Engineer: A phenylalanine on a target loop lies against the first and third helices of our 63-residue minibinder. The target is a DUF4157 domain-containing protein from an Acidobacteriota bacterium.

Target sequence: MLPQTEFAIRVAGARVRHGFPWWLRPFLFPGVIALTLGRVIYIAPDAADIDRHIRHELVHVRQMSRLGLLRFLWRYMREYLGNRRRGLDSATAYRRISLEEEAFAAEADESV

Starting binder: MSEFQRSFERLLDGLAEQGQPEAAAFLRRLLRRAGDDPDSQRLLHEVVSAVLSASYPEREENQ

Modelled complex:
Amino acid sequence: MLPQTEFAIRVAGARVRHGFPWWLRPFLFPGVIALTLGRVIYIAPDAADIDRHIRHELVHVRQMSRLGLLRFLWRYMREYLGNRRRGLDSATAYRRISLEEEAFAAEADESV
Amino acid sequence: MSEFQRSFERLLDGLAEQGQPEAAAFLRRLLRRAGDDPDSQRLLHEVVSAVLSASYPEREENQ
């Protein structure tokens, strides 16, 4: 893990854990690499390129801090459902959520 | 109780144990609105899966 990534985790007040809680498994898409619950970032045990995935997840940590968890969930779900109702498939519906677009932009910006 | 309902209850308990009782309460309200309707349960499952996998591009495996 790069030093700048370790610093960003500390600044965000986040924690990283390897492996997913078993009770999440029925609700994970196949191939999921990382997820965020509150300030805890879970990463797949054998994930590669973890610095990029952590940059993505830290955006969600910051979004949850700004919006509160309930507004984050409501906005995420509302946009996802709206995209699905417009006929977009699940992968595209996911990628066109405003919260995800912000996180993907941060992946490309190595300064964060 | 159906397998979906059992899995969802475990999710709610897990969220509360991880310090997310407000998220658990919100999702329980959605579970109650879905009731026993299989189409509503299927939609709820998809939406919750998307939000929990929100930070995971399937693209990571395919790109």
């Amino acid at each position: 893990m790069l030093p700048q990534t370790e610093f960003a985790i500390r600044v965000a007040g986040a924690r990283v854990r390897h492996g997913f809680p078993w009770w999440l498994r029925p609700f994970l898409f196949p191939g999921v690499i990382a997820l965020t619950l509150g300030r805890v970032i879970y990463i797949a045990p054998d994930a590669a390129d973890i610095d990029r995935h952590i940059r993505h997840e830290l955006v969600h940590v910051r979004q949850m801090s700004r919006l509160g968890l309930l507004r984050f969930l409501w906005r995420y779900m509302r946009e996802y459902l709206g995209n699905r109702r417009r006929g977009l498939d699940s992968a595209t519906a996911y990628r066109r959520i405003s919260l995800e677009e912000e996180a993907f932009a941060a992946e490309a910006d190595e300064s964060v | 109780m159906s397998e979906f309902q059992r899995s969802f209850e475990r999710l709610l308990d897990g969220l509360a144990e991880q310090g997310q009782p407000e998220a658990a309460a919100f999702l329980r309200r959605l579970l109650r609105r879905a009731g026993d309707d299989p189409d509503s349960q299927r939609l709820l499952h998809e939406v919750v899966s998307a939000v929990l996998s929100a930070s995971y591009p399937e693209r990571e495996e395919n790109q």

Analyst: That is target Phe27. Every structure and binding effect here is a computational prediction, with nothing measured.

Engineer: Each variant alters the incumbent, our best binder so far. How does one fare with tryptophan in place of Phe8, leucine in place of Ser49, isoleucine in place of Val51 and glycine in place of Ala54?

Analyst: It is predicted to fare worse, so the start stays. Trp8 keeps target Phe27 and Leu49 adds target Leu28, but Ile51 trades target Met77 for Leu73, and Gly54 loses target Tyr76. Lost packing may outweigh the gains.

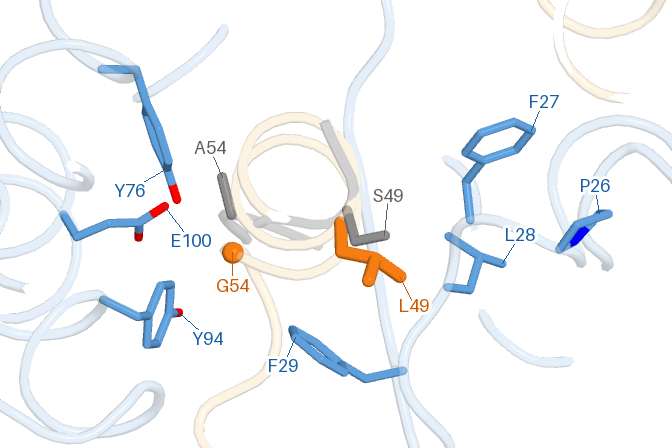
Glycine in place of Ala54 and leucine in place of Ser49 near target Phe27, Phe29 and Tyr76, with old side chains gray, new ones orange and target residues blue. These views use one predicted model apiece and draw its polar contacts as dashes; the discussion ignores those that don't recur across predictions.

Engineer: True or false: leucine in place of Phe8 with phenylalanine in place of Tyr56 is predicted to cost binding.

Analyst: True, predicted binding falls sharply. The original rings rest on target Phe27 and Val32, respectively. The variant cannot be placed reliably, so its contacts offer no explanation.

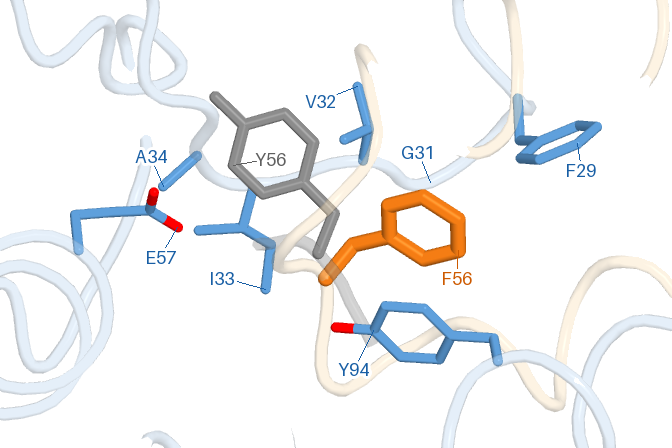
Phenylalanine in place of Tyr56, near target Val32 and Tyr94.

Engineer: Is modelled binding tighter with phenylalanine in place of Gln18, isoleucine in place of Glu46, tyrosine in place of Ser49 and histidine in place of Arg59?

Analyst: No, it is predicted to be far weaker, with an uncertain pose. Removing Gln18's hydrogen bond to target Tyr42 and Glu46's salt bridge to target Arg84 may contribute.

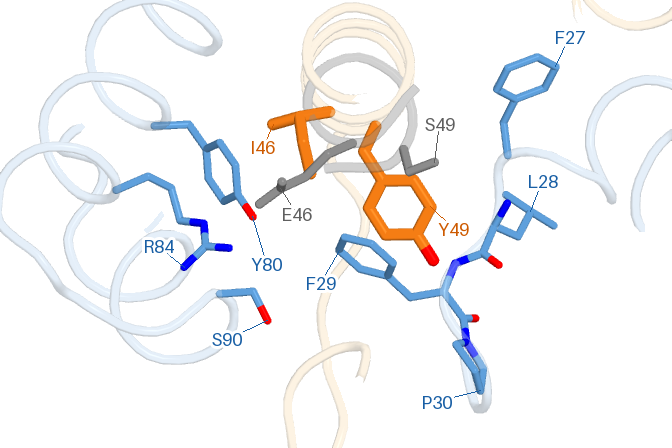
Isoleucine in place of Glu46 and tyrosine in place of Ser49, overlaid on the earlier pose near target Phe27, Tyr80 and Arg84.

Engineer: Would serine in place of Ala54 tighten or loosen the modelled grip?

Analyst: Tighten it, in the prediction, making this the incumbent. In the loop after the third helix, Ser54 keeps the backbone hydrogen bond to target Tyr94, adds one to target His56 and bonds its hydroxyl to target Glu57. Binder Ser55 also pairs with the backbone of target Ile33 and Ala34. A small polar side chain seems to suit this polar spot.

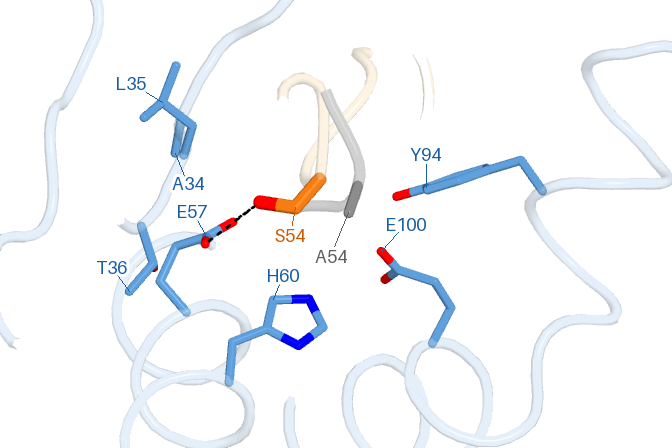
Serine in place of Ala54, near target Glu57 and Tyr94.

Engineer: Is phenylalanine in place of Leu11 with glutamate in place of Gly14 worth pursuing for binding?

Analyst: No, modelled binding is far worse. Phe11 adds target Leu24 and Glu14 leans on target Trp23, but binder Ser7 and Leu15 lose target Phe27 and Trp23, respectively. The extra bulk may unseat the first helix.

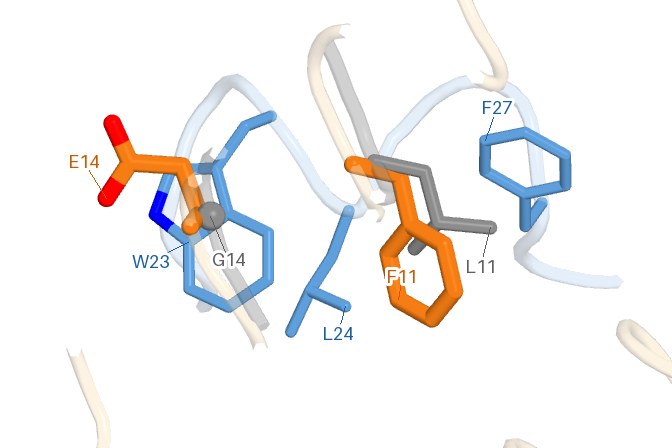
Phenylalanine in place of Leu11 and glutamate in place of Gly14, near target Trp23, Leu24 and Phe27.

Engineer: How does glycine in place of Ser55 fare against the incumbent?

Analyst: About equally in the prediction, so it is not adopted. Gly55 still pairs with the backbone of target Ala34 and now reaches target Glu57 through its own backbone, perhaps making the hydroxyl dispensable.

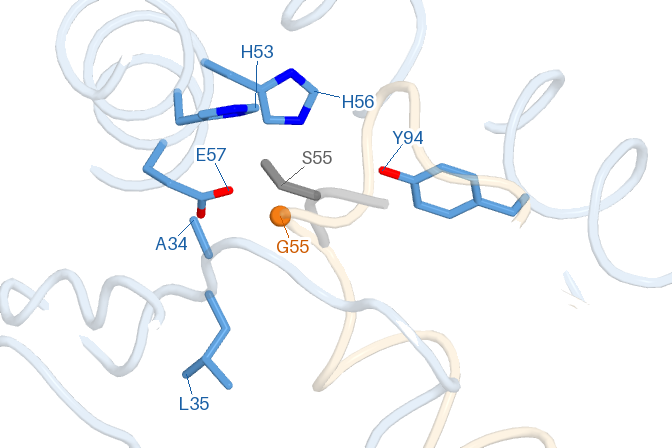
Glycine in place of Ser55, near target Ala34 and Glu57.

Engineer: True or false: alanine in place of Val47 is expected to cost binding.

Analyst: False; predicted binding is retained, though the incumbent stays. Alanine on the third helix still meets target Met77 and Leu81, so a methyl group appears sufficient.

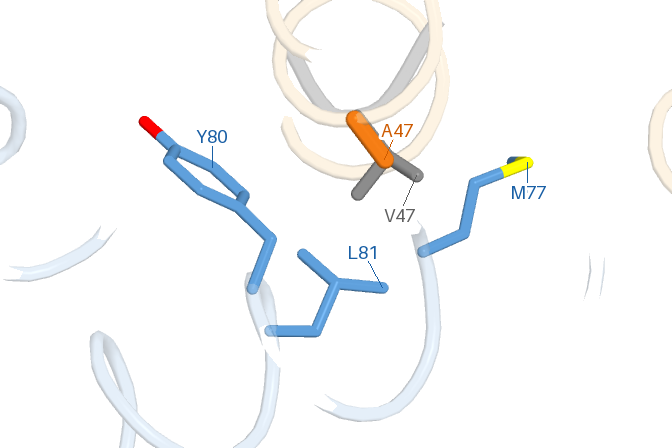
Alanine in place of Val47, near target Met77 and Leu81.

Engineer: Is a variant predicted to bind more tightly with leucine in place of Phe8, methionine in place of Leu11, isoleucine in place of Gln18 and methionine in place of Tyr56?

Analyst: No, less tightly, as modelled. Leu8 and Met11 keep target Phe27, but Ile18 lacks the hydrogen bond to target Tyr42, and Met56 trades target Tyr94 for Val32. No substitution can be blamed alone.

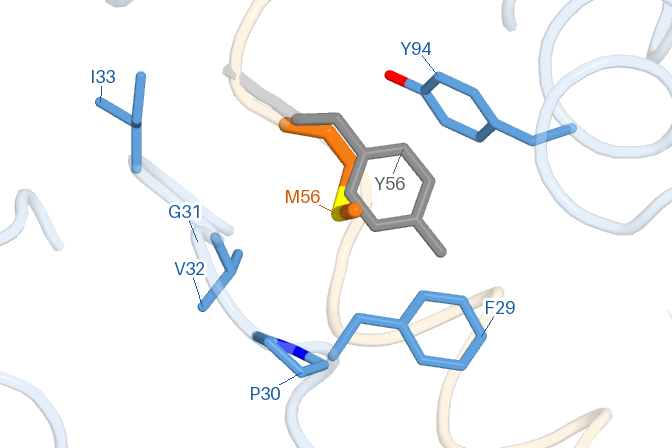
Methionine in place of Tyr56, near target Phe29, Val32 and Tyr94.

Engineer: Would the computed grip tighten or loosen with alanine in place of each of Val47, Val51 and Glu58, plus phenylalanine in place of Glu60?

Analyst: It is expected to tighten, and all four carry forward. Ala51 keeps target Tyr76 while releasing target Leu73, and binder Leu27 and Val48 gain target Met77. Ala58 has no stable partner, and Phe60 only grazes target Phe29. Smaller side chains may let the helices settle closer, though the cause is not isolated.

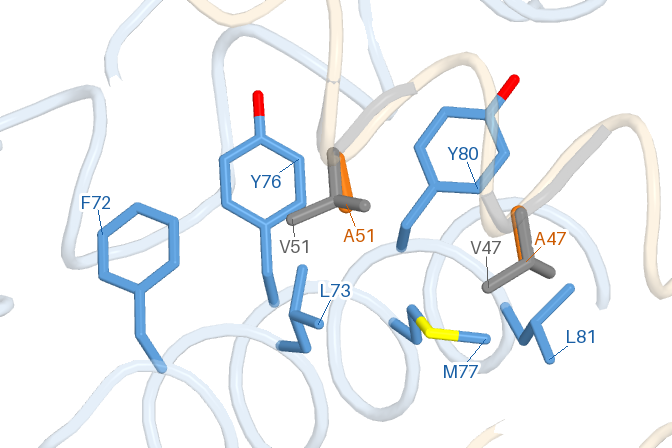
Alanine in place of Val51 and Val47, near target Tyr76, Met77 and Leu81.

Engineer: Is asparagine in place of Arg59 worth pursuing?

Analyst: Not for binding; the prediction is essentially unchanged, and Arg59 stays. On the fourth helix, arginine brushes target Gly31 and asparagine brushes target Pro30, so little seems at stake.

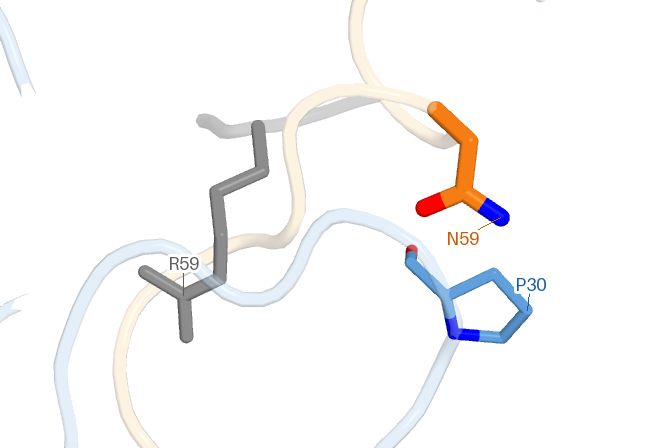
Asparagine in place of Arg59 near target Pro30, with the old binder overlaid on the new pose.

Engineer: How does methionine in place of Gln18 with glycine in place of Ser55 fare?

Analyst: Better, by prediction, and it becomes the incumbent. Met18 gives up a hydrogen bond but nestles against target Trp23, Leu37 and Tyr42, while Gly55 pairs with the backbone of target Ala34. A flexible nonpolar chain plausibly suits that greasy patch. Glycine alone is neutral in an earlier background, but either substitution could contribute here.

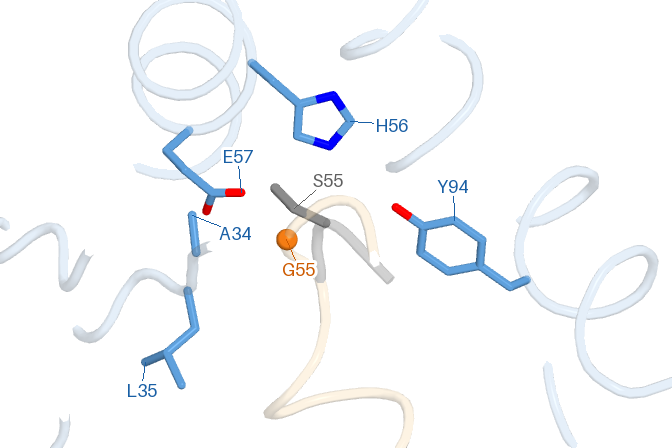
Glycine in place of Ser55, near target Ala34, His56 and Glu57.

Engineer: True or false: methionine in place of Ser53 is predicted to cost binding.

Analyst: True, the computed loss is large. At the end of the third helix, Ser53 hydrogen-bonds to the backbone of target Phe27 and Phe29. Methionine reaches target Tyr94 but lacks the hydroxyl, which probably anchors that target loop.

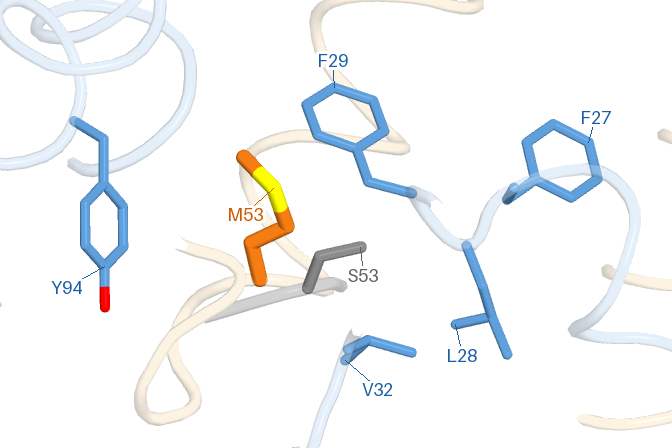
Methionine in place of Ser53, near target Phe27, Phe29 and Tyr94.

Engineer: Is computed binding tighter with phenylalanine in place of Leu43, arginine in place of Leu52, asparagine in place of Ser54 and lysine in place of Arg59?

Analyst: No, it is predicted to be far weaker, and no dependable pose emerges. Leu52 normally rests on target Leu24, where a charge may be unwelcome, but the other substitutions could also matter.

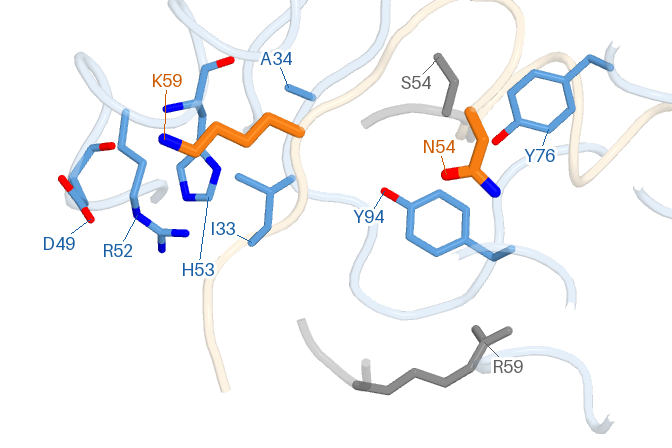
Lysine in place of Arg59 and asparagine in place of Ser54, overlaid on the earlier pose near target Ile33, Tyr76 and Tyr94.

Engineer: Would phenylalanine in place of Leu15, glutamine in place of Ala23, valine in place of Glu46 and proline in place of Glu61 tighten or loosen the predicted grip?

Analyst: Loosen it greatly, as modelled. Val46 and Pro61 forfeit salt bridges to target Arg84 and Arg52, respectively. The hydrogen bond to target Tyr80 also goes, and Phe15 misses target Trp23. Lost charge pairing is a plausible contributor.

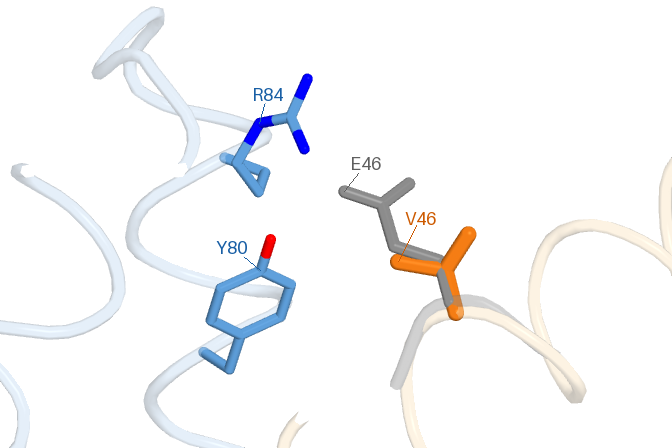
Valine in place of Glu46, near target Tyr80 and Arg84.

Engineer: Is a variant worth pursuing with tyrosine in place of Leu11, lysine in place of Leu27, proline in place of Ser53 and aspartate in place of Ser54?

Analyst: No, predicted binding is far worse. Its placement is unresolved, so I can only infer causes. Proline removes Ser53's hydroxyl and may distort the helix, while lysine puts charge where leucine meets target Leu73 and Met77.

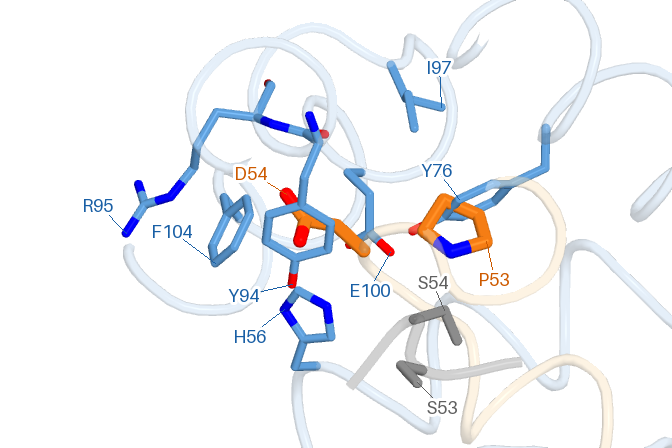
Aspartate in place of Ser54 and proline in place of Ser53, overlaid on the earlier pose near target Tyr76, Tyr94 and Glu100.

Engineer: How does a variant fare with arginine in place of Leu15, phenylalanine in place of Ala47, lysine in place of Ser49 and glutamate in place of Arg59?

Analyst: Far worse in the prediction, without a trustworthy pose. The new charges replace residues touching target Trp23, Leu37, Phe27 and Phe29, all hydrophobic, and Phe47 may crowd target Met77. Any of these could hurt.

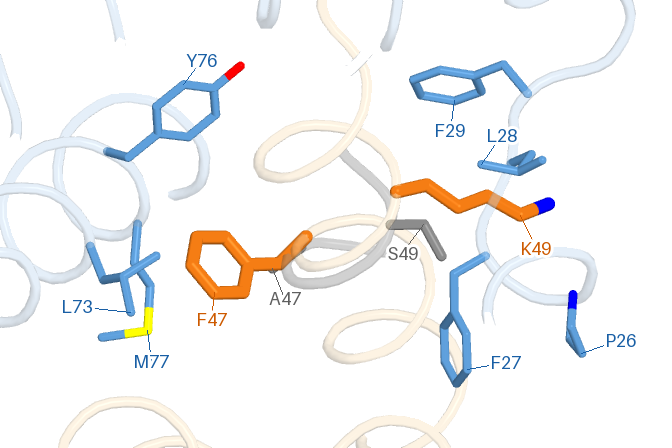
Lysine in place of Ser49 and phenylalanine in place of Ala47, near target Phe27, Phe29 and Met77.

Engineer: True or false: tryptophan in place of Met18 with isoleucine in place of Tyr56 is expected to cost binding.

Analyst: True, computed binding drops steeply. Trp18 adds target Val40 and a hydrogen bond to target Tyr42, and Ile56 adds target His56, while binder Leu27 loses target Leu73. These contacts do not explain so large a drop.

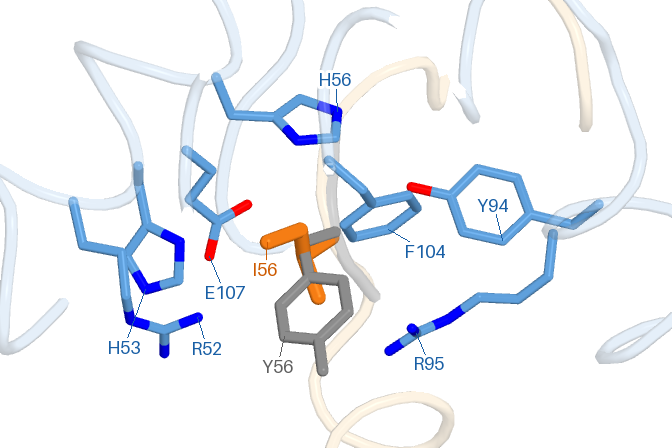
Isoleucine in place of Tyr56, near target His53, His56 and Phe104.

Engineer: Which design is best overall?

Analyst: The incumbent carrying Met18, Ala47, Ala51, Ser54, Gly55, Ala58 and Phe60. It is predicted to bind far better than the start, with a confidently modelled interface.

Final binder: MSEFQRSFERLLDGLAEMGQPEAAAFLRRLLRRAGDDPDSQRLLHEAVSAALSSGYPARFENQ

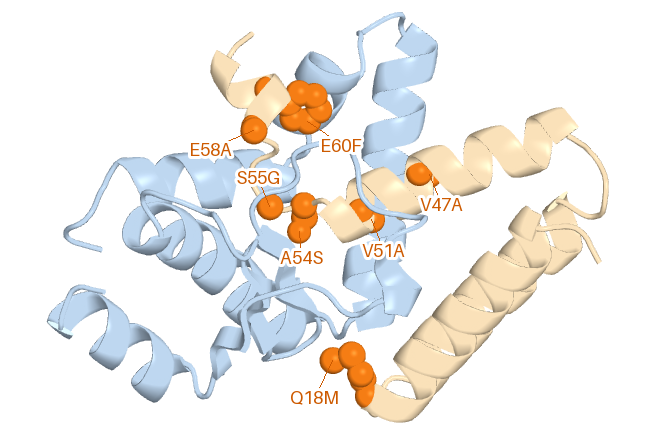
The whole final complex, with the target pale blue, the binder pale orange and side chains that differ from the start as orange spheres.

Engineer: What does this target want from a binder?

Analyst: The predictions favor a nonpolar first-helix face, with binder Phe8, Leu11, Leu15 and Met18 covering target Phe27, Trp23 and Leu37. They favor small residues at binder positions 47 and 51, against target Met77 and Tyr76. The clearest single-substitution evidence supports binder Ser53, bonded to the target backbone, and Ser54 beside it, while position 55 can work through its backbone alone.

Less directly, they favor keeping binder Tyr56, and binder Glu46 and Glu61 opposite target Arg84 and Arg52. They disfavor losing the hydroxyl at binder position 53 and, judging only from combined substitutions, adding larger aromatics to the first helix or charges against the hydrophobic patches.